# Nanobody recognition of an aspartate carbamoyltransferase catalytic chain

The target is the catalytic chain of aspartate carbamoyltransferase from Burkholderiaceae, or possibly one domain of it. The site considered here is largely helical, with adjoining loops, and mixes charged, polar and nonpolar side chains. The binder is a 124-residue nanobody. All structures are predicted, and every binding outcome is computed from them rather than measured.

Target sequence: MASNMKLFRATQQTLLREAMSQLEMTREEFAARLSVSRRTLDKWLLPSESSDFRALPEMGRAYIQEILTWHSVDSSASNR

Starting nanobody: QVQLVESGGGLVQAGDSLRLACAASGIDLDEYRAGWFRQAPGKEREYIARIGLILEKTYYADSVKGRYTISRDNAKNTAYLQMNSLKPEDTANYYCAASEGVGRSYQAEGWEYWGQGTQVTVSS

Backbone model:
């Protein structure tokens, strides 16, 4: 319950990094999971003040939050 | 400038406990995954444990599972490794690491920042 509130308040950059960390994915693998180019993912990860920064679509943010919510409650999480 | 500084190592007897600390500066550890590795003389650096970013899930290598506990105190910007039931084979230089959460966590290449290490010696 408290962990889900942290996910809703996180910056998009932190949310994306949390997802890659929990799923043990490189940027290339995670971009494929999200069905976007590596270039798009990199722009989502830029600081918000960067001229190349790209806002994560609201549906994309919600999708990542849901993945982490389901992965977070799975007691059989990766042994690594 | 990012720095990780380990402390708390020393000489202990088999069966003892130790708590290592990793004080960070230049980054906020609550936005980074933190981990511990160790390296015994003549061996490769071995993954021990990690703690996640905002969800703070913990993971352990089989060799230490049940004996070691990783934690983080965000107010002190410090990660900890509590080591219980220490054995002579736990003797090693212990390294703290941090990364932005990308790459393989069980491999040293998945970590961007490293401390200088703190020596733990467990005598029988």
């Amino acid at each position: 319950m408290a962990s889900n509130m942290k996910l809703f308040r996180a910056t998009q950059q932190t949310l994306l990094r949390e997802a890659m960390s929990q799923l043990e994915m490189t940027r290339e693998e995670f971009a494929a999971r999200l069905s976007v180019s590596r270039r798009t993912l990199d722009k989502w990860l830029l600081p918000s003040e960067s001229s190349d920064f790209r806002a994560l679509p609201e549906m994309g943010r919600a999708y990542i939050q849901e993945i982490l919510t389901w992965h977070s409650v799975d007691s059989s999480a990766s042994n690594r | 400038q990012v720095q990780l500084v380990e402390s708390g190592g020393g000489l202990v007897q088999a069966g003892d406990s130790l708590r290592l600390a990793c004080a960070a500066s230049g980054i906020d550890l609550d936005e980074y995954r933190a981990g511990w590795f160790r390296q015994a003389p003549g061996k490769e650096r071995e993954y021990i444990a990690r703690i996640g970013l905002i969800l703070e899930k913990t993971y352990y290598a089989d060799s230490v599972k049940g004996r070691y506990t990783i934690s983080r105190d965000n107010a002190k910007n410090t990660a900890y490794l509590q080591m219980n039931s220490l054995k002579p084979e736990d003797t090693a230089n212990y390294y703290c690491a941090a990364s932005e959460g990308v790459g393989r966590s069980y491999q040293a290449e998945g970590w961007e920042y490293w401390g200088q290490g703190t020596q733990v010696t467990v005598s029988s």

Numbering is sequential along each chain, not by an antibody scheme. Each variant is made from, and compared with, the best design so far, called the incumbent. The first incumbent is the starting nanobody, which has no reliably predicted binding position.

## CDR3 and the target's 20–27 segment

The V102→P variant is predicted to be far better able to bind the target. The nanobody now takes a defined position, with its CDR3 proline resting against target M20 and R27. Proline restricts the backbone and offers a compact nonpolar ring, so it may hold the loop in a shape that suits this surface. This variant becomes the incumbent.

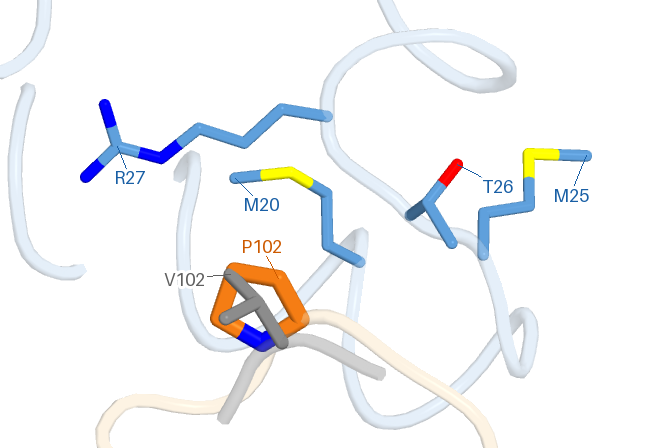
V102→P near target M20, M25, T26 and R27, with the old side chain in gray, the new one in orange and target residues in blue. Each close-up shows one of several predicted models, with close polar atoms joined by dashes; the text follows the consensus of the predictions, so the two can differ.

The CDR3 pair S105→T and Y106→R is expected to impair binding. In the incumbent, S105 hydrogen-bonds to target E24 through both backbone and side chain, while Y106 lies against target E24 and R80. The variant has no dependable placement. Branching at 105 could disturb the bonding geometry, or an arginine at 106 could repel target R80, but the two effects cannot be separated.

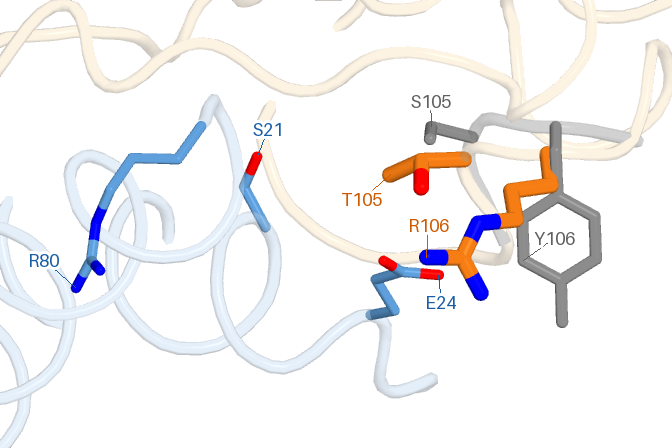
S105→T and Y106→R, with target S21, E24 and R80.

## CDR2 and the helical face around target E18

Upon L55→I in CDR2 and G103→L in CDR3, the modelled complex forms far less readily. Binder L55 originally contacts target S3, L7 and E18, with a backbone hydrogen bond to E18, and binder G103 bonds backbone to backbone with target M25. Neither interaction can be followed in the variant, whose position is uncertain. Such a close backbone approach may need glycine, although the isoleucine could also be responsible.

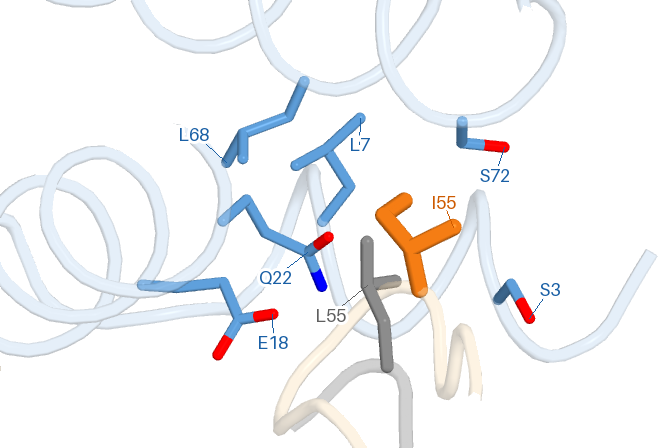
L55→I, with target S3, L7, E18, Q22, L68 and S72.

With I54→L in place, the binder appears in the model to roughly match the incumbent. This CDR2 residue exchanges contact with target L7 for K6 and A10, while keeping its packing on T14 and E18 and its backbone bond to E18. The patch seems to accept either aliphatic shape, and the incumbent keeps I54.

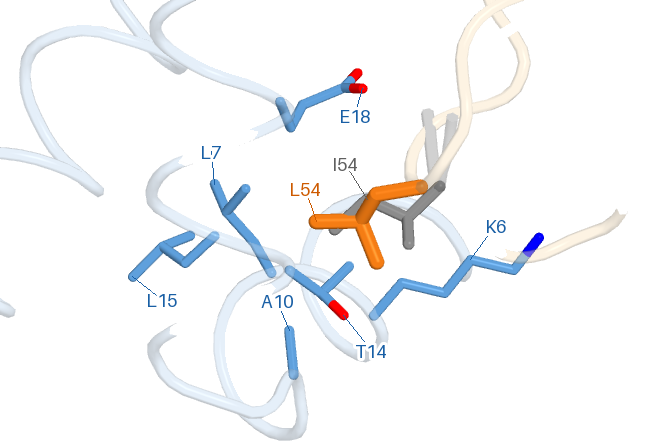
I54→L, with target K6, L7, A10, T14, L15 and E18.

The variant combining L53→F and L55→V in CDR2 is predicted to be better able to bind. F53 retains the leucine's contacts with target R17 and E18, reaches T14 and adds a backbone bond to K6. The shorter V55 gives up packing on target S3, L7 and E18 but keeps its backbone bond to E18. Binder I54 gains target K6 and L15, and binder R33 settles against target S21 as binder R50 loses its bond there. Broader coverage of the helix plausibly explains the gain, which belongs to the pair. Both replacements are carried forward.

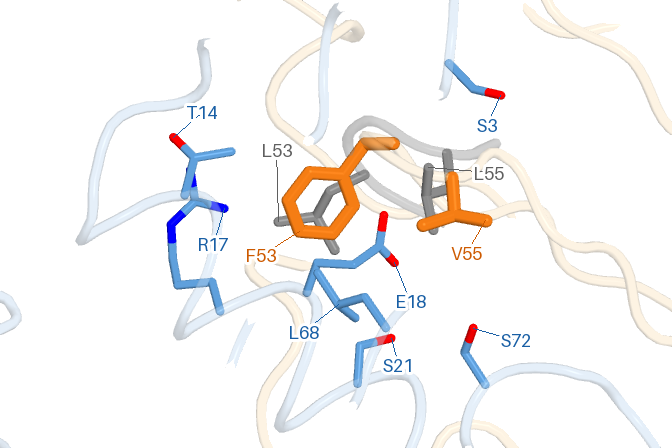
L53→F and L55→V, with target S3, T14, R17, E18, S21, L68 and S72.

Combining G52→T in CDR2 with E100→F in CDR3 is expected to impair binding severely. Where glycine only grazes target E18 and Q22, threonine hydrogen-bonds to E18 and packs against E18, S21 and Q22. F100 keeps the backbone bond to target R17 and adds packing there. However, binder E31 loses its hydrogen bond to target T14 and its salt bridge to R17, and binder R33 loses its bond to target S21. New local contacts evidently need not improve the whole interface.

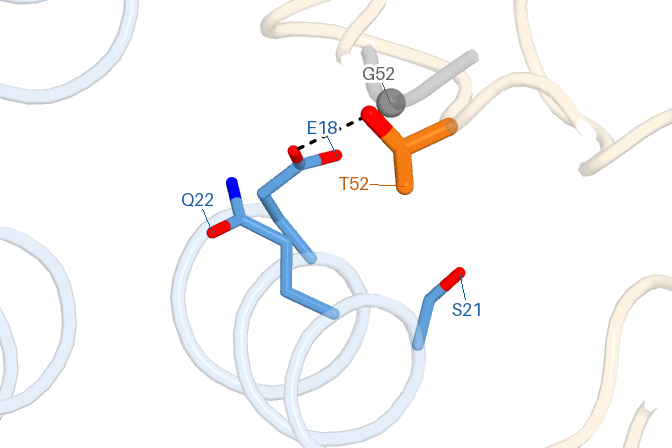
G52→T, with target E18, S21 and Q22.

Upon R33→D in CDR1 together with G52→T, the predicted complex forms far less readily. The incumbent's R33 both touches and hydrogen-bonds to target S21, beside G52, but the variant finds no reliable position. Aspartate shortens the side chain and reverses its charge in a region near target E18, which may be unfavorable. The threonine's share is unresolved.

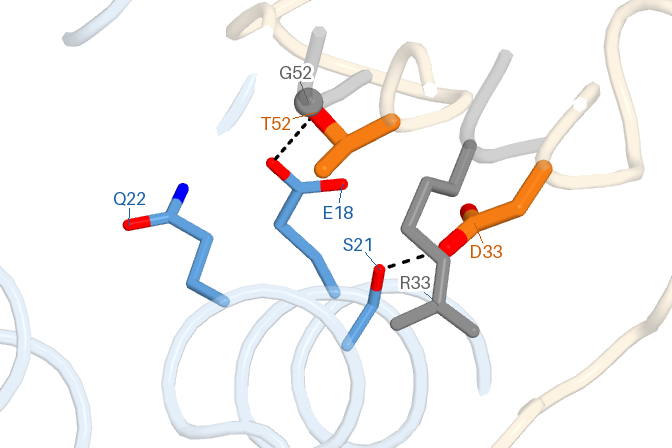
R33→D and G52→T, with target E18, S21 and Q22.

## Contacts across the three binding loops

With Y106→L in CDR3, the binder is predicted to fall far short of the incumbent. Both side chains only brush target E24, so local contacts do not explain the result. Elsewhere, binder V55 gains target L68 but loses its backbone bond to E18, while binder R33 and P102 lose their packing on target S21 and R27, respectively. The tyrosine may help to seat the nanobody as a whole.

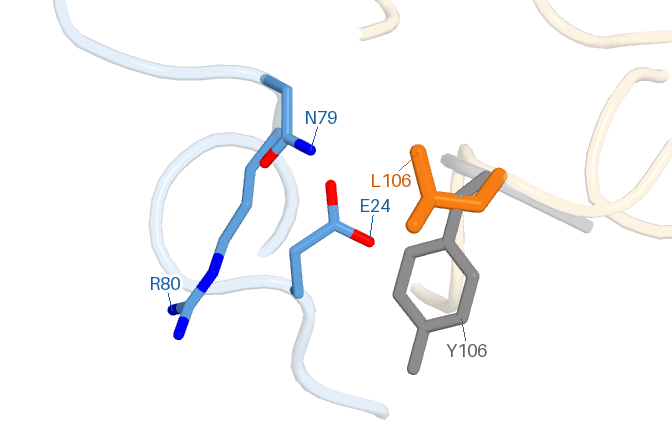
Y106→L, with target E24, N79 and R80.

The variant with I54→Q in CDR2 and S105→R in CDR3 is computed to be far less able to bind. Binder I54 normally nestles among target K6, L7, T14, L15 and E18, and binder S105 hydrogen-bonds to target E24. No trustworthy arrangement emerges after the replacements. Glutamine brings a polar amide to a patch that accepts aliphatic groups, and arginine, despite complementing E24 in charge, may be too long. Either could account for the loss.

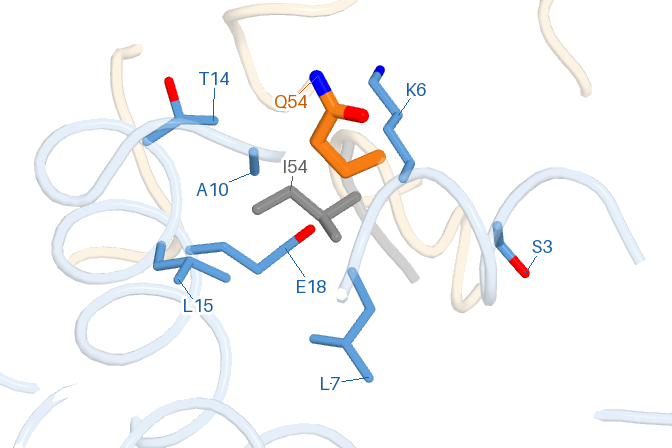
I54→Q in the variant laid onto the earlier design's pose, with target S3, K6, L7, A10, T14, L15 and E18.

E100→F alone is expected to impair binding severely. The phenylalanine again packs on target R17 and preserves the backbone bond to it. Yet binder P102 loses contact with target R27, G103 its backbone bond to target M25, and R33 its packing on target S21. Exchanging an acid for a bulky ring beside an arginine seems to unsettle CDR3, and could be enough to explain the earlier result with G52→T.

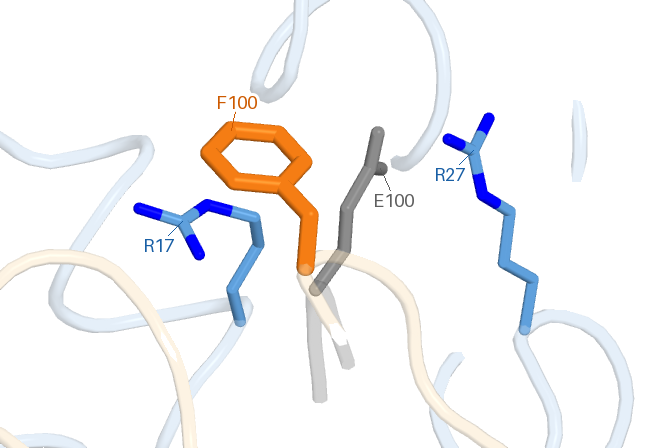
E100→F, with target R17 and R27.

Upon D30→E in CDR1 and R104→I in CDR3, the complex is predicted to form far less readily. The backbone bond from binder D30 to target K6 gives way to a glancing contact. Binder R104 had packed on target E24, bonded to its backbone and formed a salt bridge with target E29, whereas isoleucine scarcely reaches E24. Losing a positive charge beside these acids is a plausible cost, though it is not isolated from the CDR1 replacement.

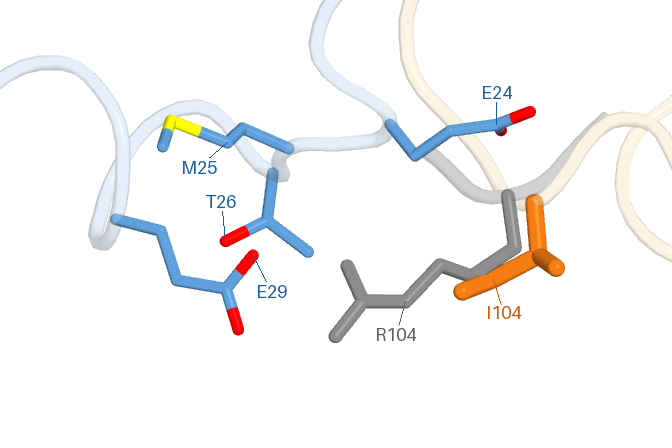
R104→I, with target E24, M25, T26 and E29.

With F53→Y and I54→P in CDR2, the binder is modelled as far weaker than the incumbent. Both original residues cover the target helix and hydrogen-bond to its E18 through their backbones, but the variant cannot be placed with confidence. Proline lacks the amide hydrogen that such a bond to a carboxylate needs. The added hydroxyl at 53 may also be poorly accommodated.

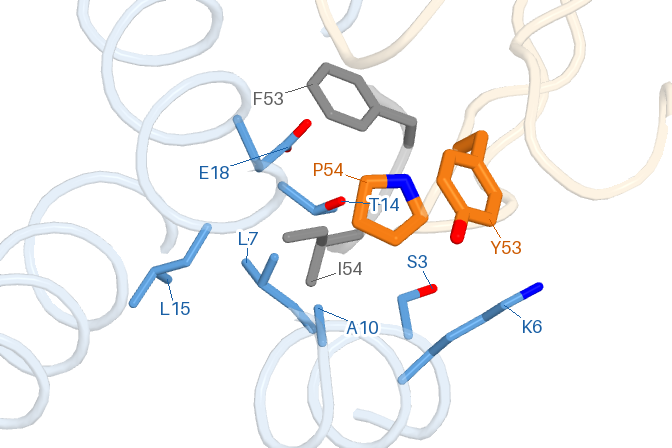
F53→Y and I54→P, with target S3, K6, L7, A10, T14, L15 and E18.

The variant carrying T58→L in CDR2 and P102→W in CDR3 is predicted to be less able to bind. Position 58 makes no consistent target contact with either residue. Tryptophan extends the proline's packing on target M20 and R27 to R17 and L45, and binder E100 gains a salt bridge to target R17. Binder E31 loses its own bridge to R17, however, and V55 its backbone bond to target E18. The larger ring may not make up for proline's control of loop shape, although an indirect effect of L58 remains possible.

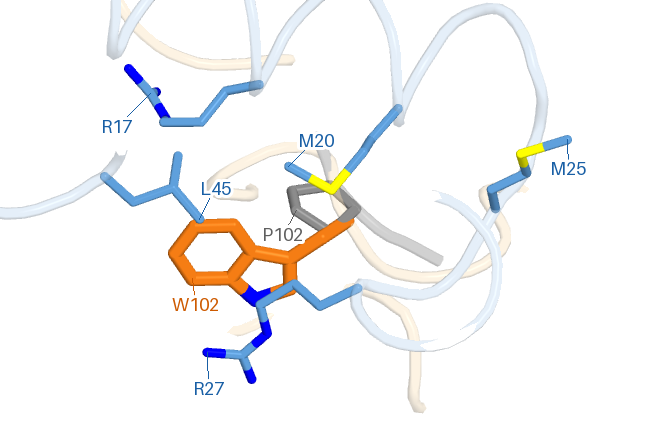
P102→W, with target R17, M20, M25, R27 and L45.

Pairing Y59→T in CDR2 with R104→P in CDR3 is expected to impair binding severely, and leaves the binder's position unresolved. The incumbent's Y59 only skims target S78, whereas its R104 engages target E24 and E29. Proline removes that charge and constrains the loop, which makes it a likely contributor, though the threonine cannot be cleared.

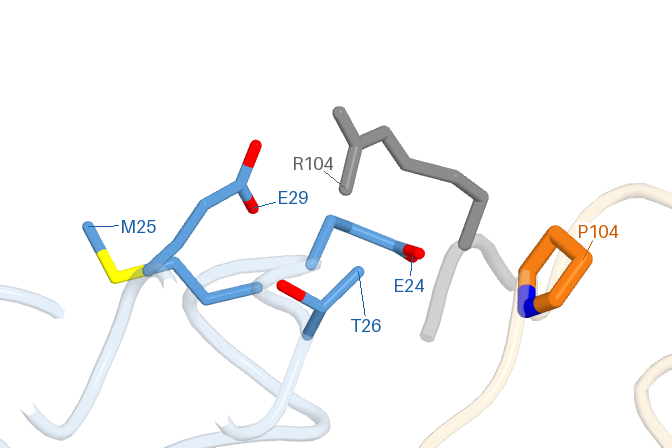
R104→P, with target E24, M25, T26 and E29.

## Polar contacts at target E18 and R27

Upon G52→T in CDR2 and G101→D in CDR3, the modelled complex forms more readily. Binder T52 hydrogen-bonds to target E18 and rests on S21. Binder D101 forms a salt bridge with target R27, where glycine only brushed R17, M20 and S21. The nanobody also shifts: its E31 releases target T14 and R17, its framework Y47 meets target R80, and its R50 and F53 engage target S21. The new polar contacts may stabilize this orientation. Both replacements enter the incumbent.

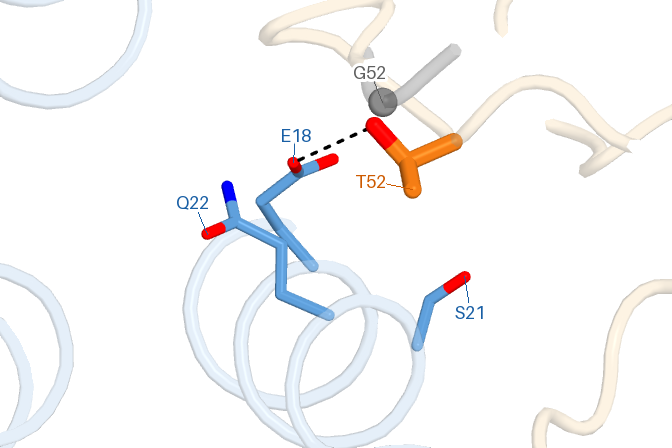
G52→T, with target E18, S21 and Q22.

With D101→S, the binder is predicted to underperform this new incumbent. Serine loses the salt bridge to target R27 and makes no lasting contact of its own. The neighboring binder E100 also loses its backbone bond, packing and salt bridge with target R17. This single replacement suggests that the aspartate both pairs with R27 and helps position the loop.

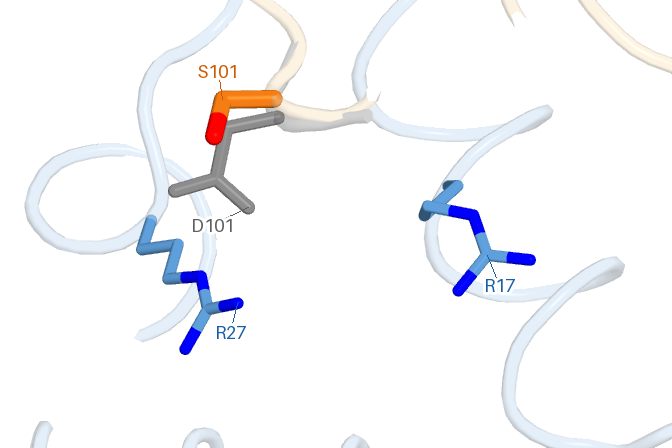
D101→S, with target R17 and R27.

The CDR2 variant with T52→P and Y59→F is expected to be far less able to bind. Binder T52 hydrogen-bonds to target E18, and Y59 now bonds to the backbone of target Q22 while lying against N79 and R80. Each replacement removes a hydroxyl, and proline may also distort the loop. The variant has no credible placement, so neither can be singled out.

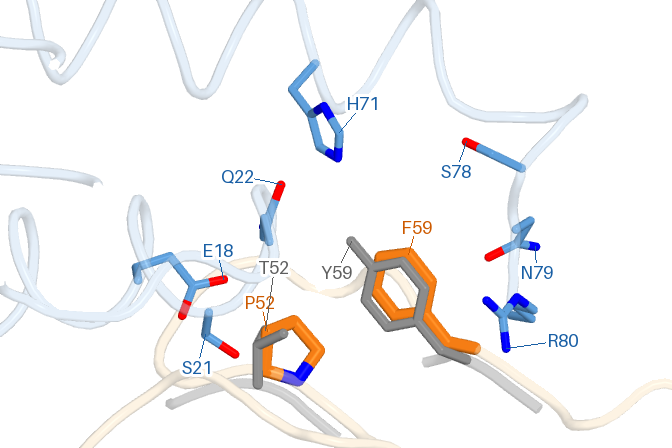
T52→P and Y59→F, with target E18, S21, Q22, H71, S78, N79 and R80.

## The assembled interface

The best design carries G52→T, L53→F, L55→V, G101→D and V102→P. It is predicted to bind far better than the starting nanobody, through a confidently modelled interface.

Final nanobody: QVQLVESGGGLVQAGDSLRLACAASGIDLDEYRAGWFRQAPGKEREYIARITFIVEKTYYADSVKGRYTISRDNAKNTAYLQMNSLKPEDTANYYCAASEDPGRSYQAEGWEYWGQGTQVTVSS

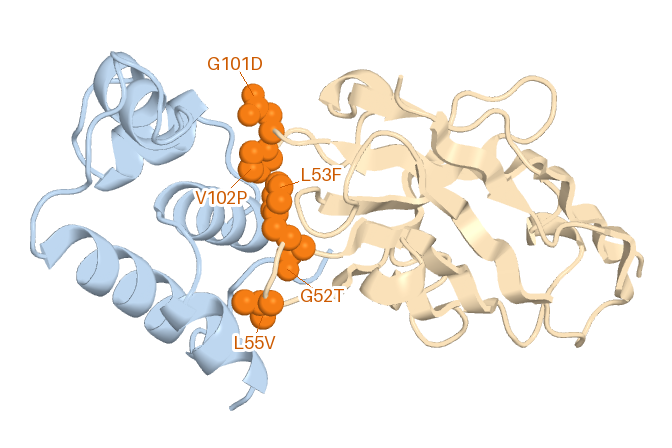
The whole final complex, with the target in pale blue, the binder in pale orange and side chains that differ from the start as orange spheres.

The predictions favor a CDR2 that surrounds target E18, with a hydroxyl at binder position 52 and backbone hydrogen bonds from 53–55. Nonpolar side chains at those three positions cover the neighboring helical surface, and either isoleucine or leucine serves at 54. In CDR3, they favor acids at 100 and 101 facing target R17 and R27, and proline at 102 against target M20. Binder R104, S105 and Y106 gather around target E24, while binder Y47, Y59 and Y106 contact target R80.

The clearest replacements to avoid, each unfavorable on its own in the predictions, are phenylalanine at 100, serine in place of D101 and leucine at 106. Paired replacements suggest, less firmly, avoiding proline at 52, 54 or 104, bulk at 102, 103 or 105, and an acid at 33. Overall, the models favor complementary charges and preserved backbone bonds over a larger side chain that merely touches more of the target.